Designing a minibinder for a BTB/POZ domain protein from Rhizoctonia solani AG-3

The binder covers a patch of this fungal BTB/POZ domain protein where an exposed strand runs beside helices, and where hydrophobic side chains lie among polar and charged ones.

The target sequence, which may be one domain of the protein: MLSTEPDSTLFHPPTGGDLTLRASDGTEFKVHSLLLHIASSVFADMFQVGTNNHRVVDLAEDSQTLSLMLEHIYPVKSPTIDSFDKLESCLTVAQKYDIKGMMGNLDAELRCGAKSELVAGDPLRACVLADSFGLSEAGKVLARLVDWKTQLLTPEALTRLRTFPVEYVI

The starting minibinder, of 72 residues: MPSLPEFLLRYLRRRLRRFFKPRRILAIVEDPDSPFVFFYLETEGGNILIDGLTRREYRRVVREYRREVRRQ

The predicted pose of the binder on its target:
């Protein structure tokens, strides 16, 4: 019986962090508050309402999502996004915490979608996600990758298209 | 009848369940460029907790509050 390969390696920020982020699962990340302040208006606002005694910030996201968020904030190699669940988590956290740099990087990756095995494997799902996060130009690029003849022949695809802008369908 | 912030705190306690125990609201921040309304909370452990509700969810909770006020 093959064992499940451990693939969840959490990001370890460099030493010298002055702030602790605590995920919903209790995992703690010692981070650099200046990087959060620069990257996210939500964290910038948090620093204005908190007191000097607050050293721990609790967040509703799990450790996997926070790890991905931090990898996009820190000047490190971009994480591999190998599932649509991870992609949606990244888009959600980038939007929620107003991390414009992260959102811009995700937008650029989606626009290069033909080079991504994930996106190329289901460009309609990628297109719907991009549109739902307001990435309309990425959505248009991704729509050109979709095999619309095959998609329009299935009832599941028609359900997915009901909320989708008609101008994307050819 | 509780105030709107007290009602919101009760809602947030249910939403956050046993993982976080918010004690009070430090700030409610609405950013016109964000689809979220942000709550900066203090937990019973003395930490800051950040939680965001979508604007749709926030409006739904406020409407529920207003219905409760009318019943009183």
């Amino acid at each position: 019986m093959l064992s499940t390969e451990p693939d969840s390696t959490l990001f370890h920020p460099p030493t010298g962090g002055d702030l602790t982020l605590r995920a919903s699962d209790g995992t703690e990340f010692k981070v650099h508050s200046l990087l959060l302040h620069i990257a996210s208006s939500v964290f910038a606002d948090m620093f204005q309402v908190g007191t000097n005694n607050h050293r721990v910030v609790d967040l509703a996201e799990d450790s996997q999502t926070l790890s991905l968020m931090l990898e996009h904030i820190y000047p490190v190699k971009s994480p591999t996004i190998d599932s649509f669940d991870k992609l949606e988590s990244c888009l959600t956290v980038a939007q929620k915490y107003d991390i414009k740099g992260m959102m811009g990087n995700l937008d650029a990756e989606l626009r290069c979608g033909a080079k991504s095995e994930l996106v190329a494997g289901d460009p309609l799902r990628a297109c719907v996600l991009a549109d739902s996060f307001g990435l309309s130009e990425a959505g248009k690029v991704l729509a050109r990758l979709v095999d619309w003849k095959t998609q329009l022949l299935t009832p599941e695809a028609l359900t997915r298209l009901r909320t989708f802008p008609v101008e994307y369908v050819i | 009848m509780p105030s709107l912030p007290e009602f919101l705190l009760r809602y947030l306690r249910r939403r956050l369940r046993r993982f976080f125990k918010p004690r009070r609201i430090l700030a409610i921040v609405e950013d016109p460029d964000s689809p979220f309304v942000f709550f900066y909370l203090e937990t019973e452990g003395g930490n800051i907790l950040i939680d965001g509700l979508t604007r749709r969810e926030y409006r739904r909770v406020v409407r529920e509050y207003r219905r409760e006020v009318r019943r009183q």

Every structure here is a computed model of the two proteins together, and every binding outcome is predicted from such models rather than measured.

At the start, the binder's third strand pairs with target Val56 and Asp58 through backbone hydrogen bonds, while its second strand lays aromatic side chains against the target's helices. Each design makes substitutions in the best binder so far, the incumbent, and is compared with it.

What does Ile48Met + Ile50Val do? It ranks worse, so the starting design stays. In the binder's third strand, Ile48 rests on target Met46 and His54, and Ile50 on target Phe43, Met46, Val57 and Leu59. The variant cannot be placed reliably on the target. A shorter valine may underfill that hydrophobic patch, but its effect cannot be separated from the methionine's.

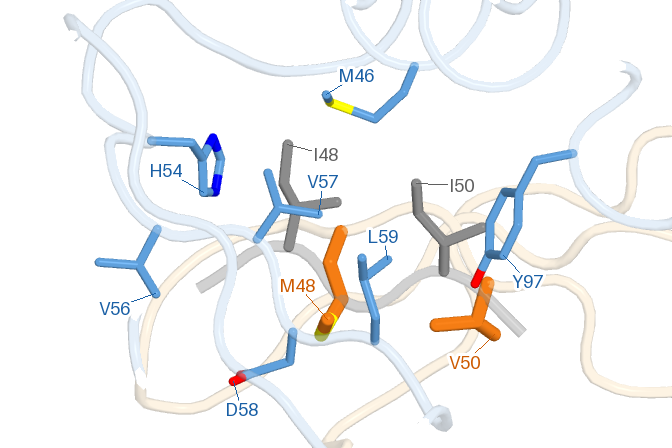
Ile48Met + Ile50Val laid onto the earlier design's pose near target Met46, His54, Val57 and Leu59, with old side chains gray, new ones orange and target residues blue. Each close-up shows one of several predicted models, with close polar atoms joined by dashes; the text goes by what most predictions agree on, which may be fewer bonds.

How does Leu41Met + Ile48Leu fare? It is a better predicted binder and becomes the incumbent. Binder Leu48 keeps the isoleucine's contacts and also reaches target Val57, while binder Asp51 gains a salt bridge to target Lys96. Position 41, in the binder's second strand, has no lasting target contact before or after. Leucine's different branching may fit more snugly, though neither substitution is tested alone.

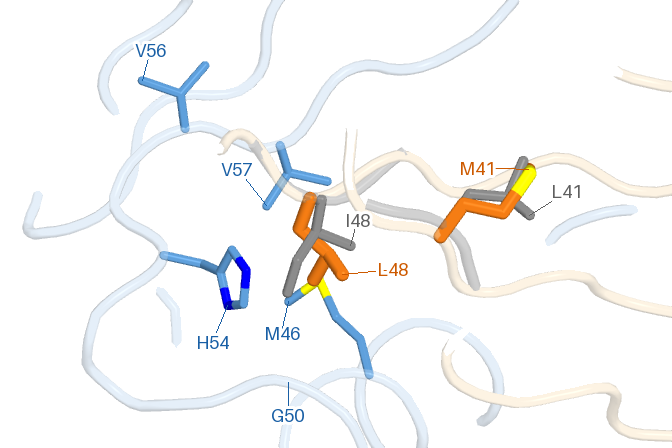
Leu41Met + Ile48Leu, with target Met46, His54, Val56 and Val57.

What comes of Phe19Arg? The ranking is much the same, and the incumbent stays. This binder loop residue trades packing against target Ser24 for a hydrogen bond to its backbone. Binder Phe20 also loses target Leu59, and binder Asn47 its hydrogen bond to target Asp58, so gains and losses may cancel.

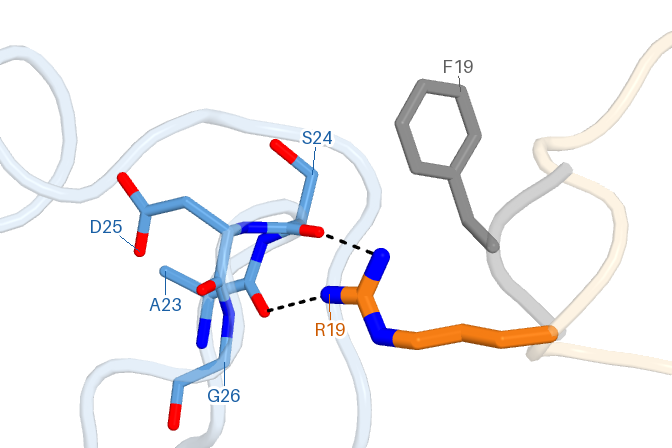
Phe19Arg, with target Ala23, Ser24, Asp25 and Gly26.

Where does Asn47Ile rank? Far worse, and it is dropped. Asn47, in the binder's third strand, lies against target Val56 and hydrogen-bonds to target Asp58. With isoleucine, no dependable complex emerges. A branched, nonpolar side chain probably suits this polar spot poorly.

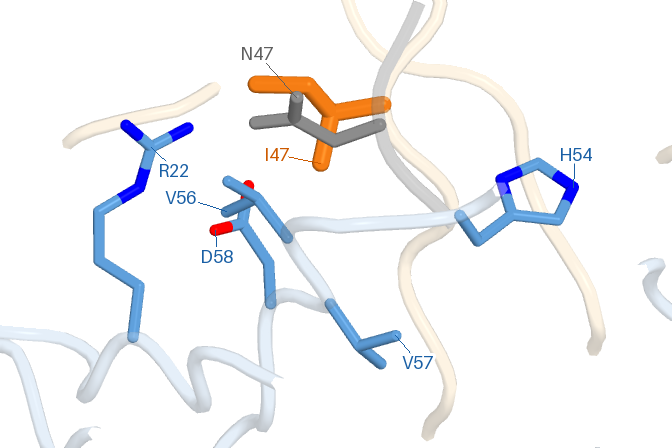
Asn47Ile, with target Arg22, Val56 and Asp58.

What happens with Ser34Lys? The design ranks far better and takes over as incumbent. The serine, in a binder loop, has no stable partner on the target, whereas the lysine hydrogen-bonds to target Ser41 and forms a salt bridge with target Asp98, lying against it too. Binder Ile50 also picks up target Tyr97. Length and positive charge appear to give the loop a new anchor.

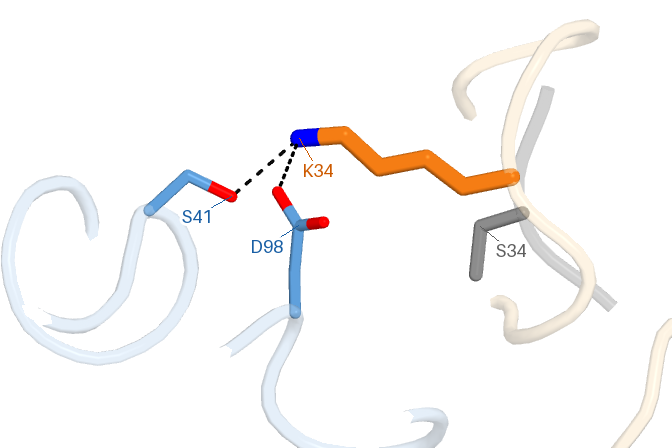
Ser34Lys, with target Ser41 and Asp98.

How does Phe36Trp + Phe38Ile compare? It is a better predicted binder, and both second-strand substitutions are carried forward. Binder Trp36 still covers target Gln95 and Lys96, extends to target Thr92, and adds a hydrogen bond to Gln95. Binder Ile38 keeps target Val42 and Lys96 but gives up Tyr97, and some packing elsewhere lapses. Tryptophan's larger ring, with its hydrogen-bond donor, plausibly outweighs those losses, although the gain belongs to the pair.

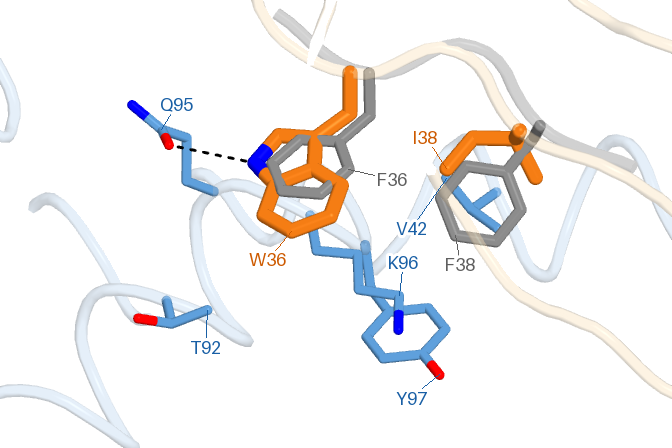
Phe36Trp + Phe38Ile, with target Val42, Thr92, Gln95, Lys96 and Tyr97.

What about Arg17Asn + Gly52Pro? This is a poorer predicted binder and is set aside. Binder loop residue 17 goes from resting on target Ser24 to grazing it. In the third strand, Pro52 presses on target Lys96 and Tyr97, where glycine only brushes Lys96. However, binder Asp51 and Ile38 both lose target Lys96, binder Trp36 loses target Thr92, and binder Lys34 comes near the like-charged target Lys100. The rigid proline may disturb its neighbours, though Asn17 could contribute.

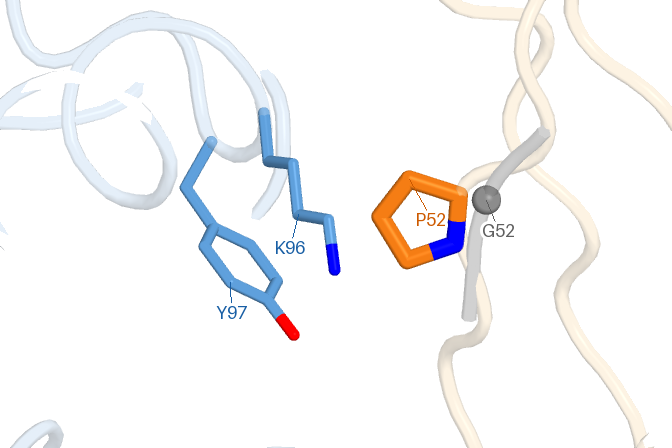
Gly52Pro, with target Lys96 and Tyr97.

What does Phe20Val + Lys34Arg bring? It ranks about level and is not adopted. Binder loop residue 20 keeps target Asp58 but loses Ser24 and Leu59, while binder Phe19 gains target Ala23, Ser24 and Asp58, perhaps compensating. Binder Arg34 preserves the bonds to target Ser41 and Asp98, suggesting that either long, positive side chain serves.

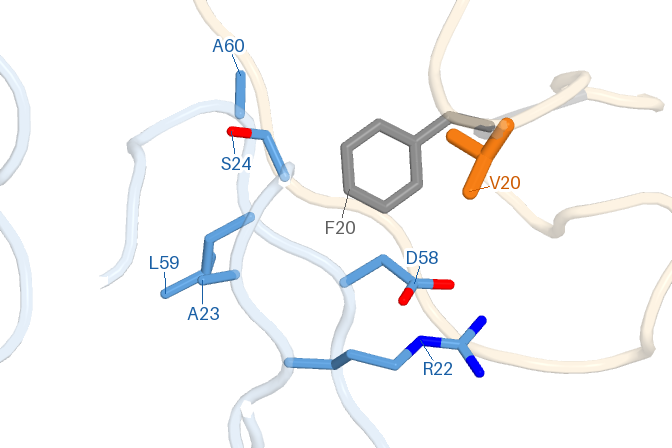
Phe20Val, with target Ser24, Asp58 and Leu59.

How does Ala27Gln + Leu48Phe do? It roughly ties with the incumbent, which remains. Gln27, in the binder's first strand, settles on target Val49, which alanine scarcely reaches. Binder Phe48 retains leucine's contacts and adds target Val49 and a backbone hydrogen bond with target Val56. There seems to be room for a ring, but the contacts do not explain why the extra packing brings no gain.

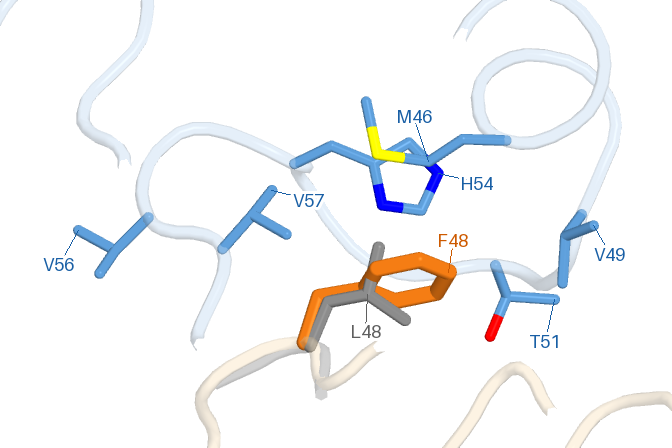
Leu48Phe, with target Met46, Val49, His54 and Val57.

What is the effect of Asn47His? The ranking hardly moves, so asparagine stays. Binder His47 still lies on target Val56 and hydrogen-bonds to target Arg22 and Asp58, bonds that Asn47 lacks in this incumbent. Set beside Asn47Ile, this suggests that polarity or shape matters more here than any particular hydrogen bond.

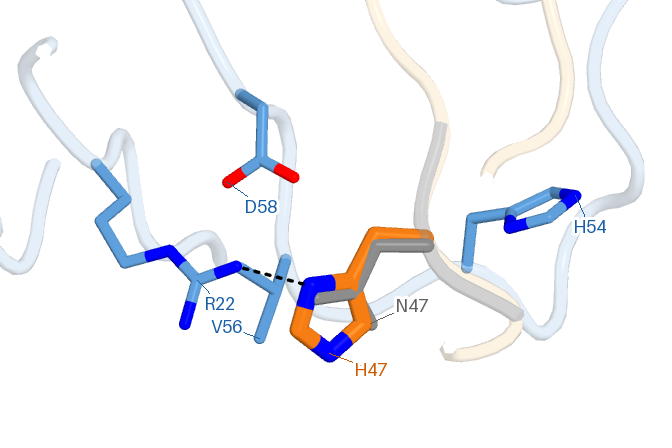
Asn47His, with target Arg22, Val56 and Asp58.

Where does Pro32Glu + Arg59Asn land? About even with the incumbent, and it is not kept. Binder position 32 is in a loop and position 59 in the second helix. Neither holds a contact with the target before or after, which probably accounts for the result.

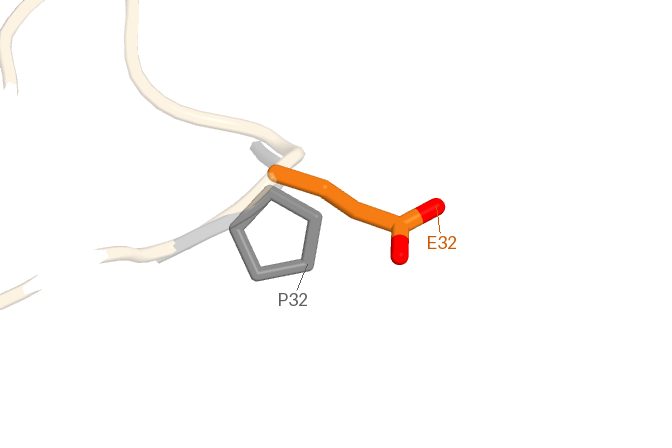
Pro32Glu, with no target residue close enough to be drawn.

How does Ile38Leu fare? Predicted binding is essentially unchanged, and isoleucine stays. Binder Leu38 keeps target Val42 but lets go of target Lys96, so that second contact appears dispensable.

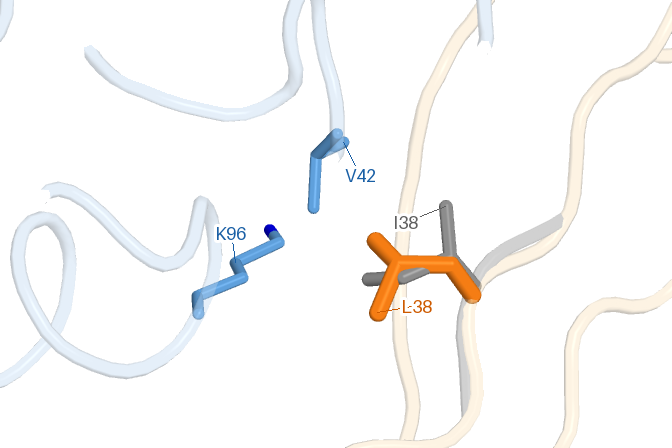
Ile38Leu, with target Val42 and Lys96.

What follows from Trp36Thr + Asn47Phe? A far poorer predicted binder, which is discarded. In the incumbent, Trp36 spans target Thr92, Gln95 and Lys96, and Asn47 meets target Val56. The variant's placement is too uncertain to show new contacts. Losing the broad ring could be responsible, as could another nonpolar residue at binder position 47, or both.

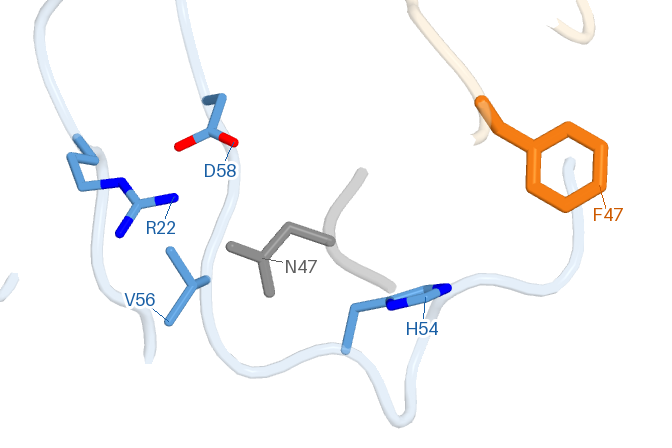
Asn47Phe laid onto the earlier design's pose, with target Arg22, Val56 and Asp58.

How does Trp36Asn + Tyr40Ala compare? It ranks far worse, leaving the incumbent in place. Binder Asn36 only skims target Gln95 and Lys96. Tyr40, also in the binder's second strand, hydrogen-bonds to the backbone of target Val42 and covers target Asp45, Met46 and Val49, whereas alanine just brushes Met46. Binder Val29 and Ile38 gain contact with that methionine, but binder Leu48 loses it. Removing both rings probably strips much of the packing from the target's helices, in unknown shares.

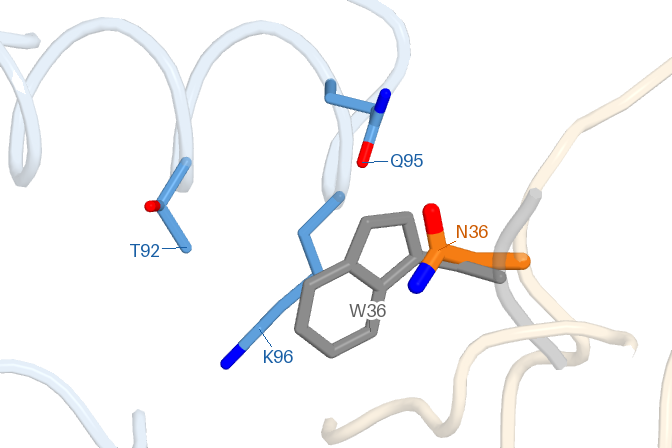
Trp36Asn, with target Thr92, Gln95 and Lys96.

What does Asn47Ser + Asp51Ala do? It gives a far poorer predicted binder and is not retained. In the incumbent, these third-strand residues supply packing on target Val56 and the salt bridge to target Lys96. The variant has no trustworthy bound arrangement. Alanine cannot form that bridge, and serine, though polar, may be too short to replace asparagine. Either could matter.

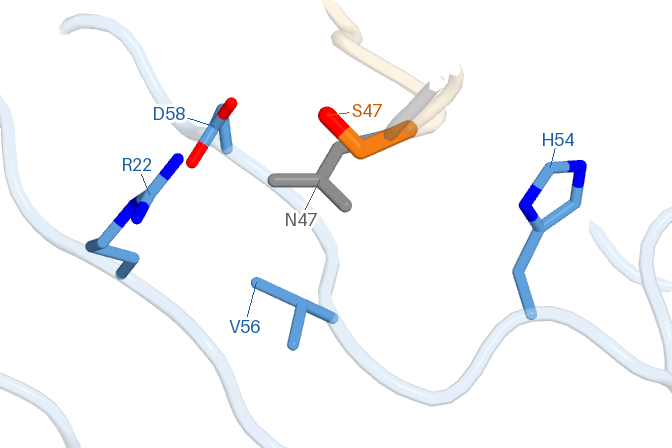
Asn47Ser laid onto the earlier design's pose, with target Arg22, Val56 and Asp58.

Where does Arg17Lys + Leu26Asn rank? On a par with the incumbent, which stays. Binder loop residue 17 loses target Ser24, and first-strand residue 26 loses target Val49, while binder Lys34 regains packing against target Asp98. The lost contacts seem to contribute little.

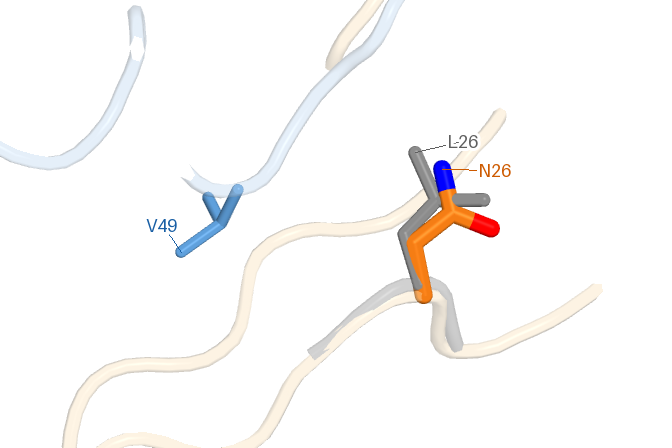
Leu26Asn, with target Val49.

Which design is best overall? It is the one carrying Ser34Lys + Phe36Trp + Phe38Ile + Leu41Met + Ile48Leu. It ranks far better than the start, and its interface is predicted with confidence.

Its sequence: MPSLPEFLLRYLRRRLRRFFKPRRILAIVEDPDKPWVIFYMETEGGNLLIDGLTRREYRRVVREYRREVRRQ

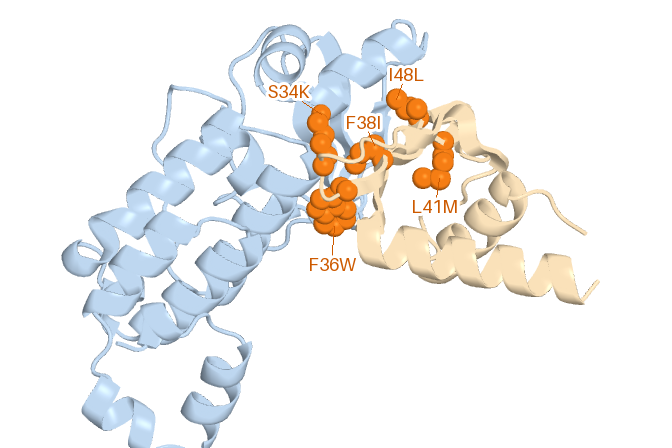
The whole final complex, with the target pale blue, the binder pale orange and the side chains that differ from the start as orange spheres.

What does this target want from a binder? The predictions favor a strand paired with the target's backbone at Asp58, with sizeable hydrophobic side chains facing target Met46 and Val57: leucine or phenylalanine at binder position 48 and isoleucine at 50. The clearest single gain is a long, positive residue at binder position 34, reaching target Ser41 and Asp98. Against the helices, the predictions favor large aromatics that can hydrogen-bond, binder Trp36 and Tyr40, with isoleucine or leucine at 38. They also favor asparagine or histidine at binder position 47, and keeping binder Asp51 opposite target Lys96.

The predictions argue most directly against isoleucine at binder position 47. On the evidence of paired substitutions only, they also disfavor phenylalanine or serine there, small residues at binder positions 36 and 40, methionine at 48 with valine at 50, alanine at 51 and proline at 52.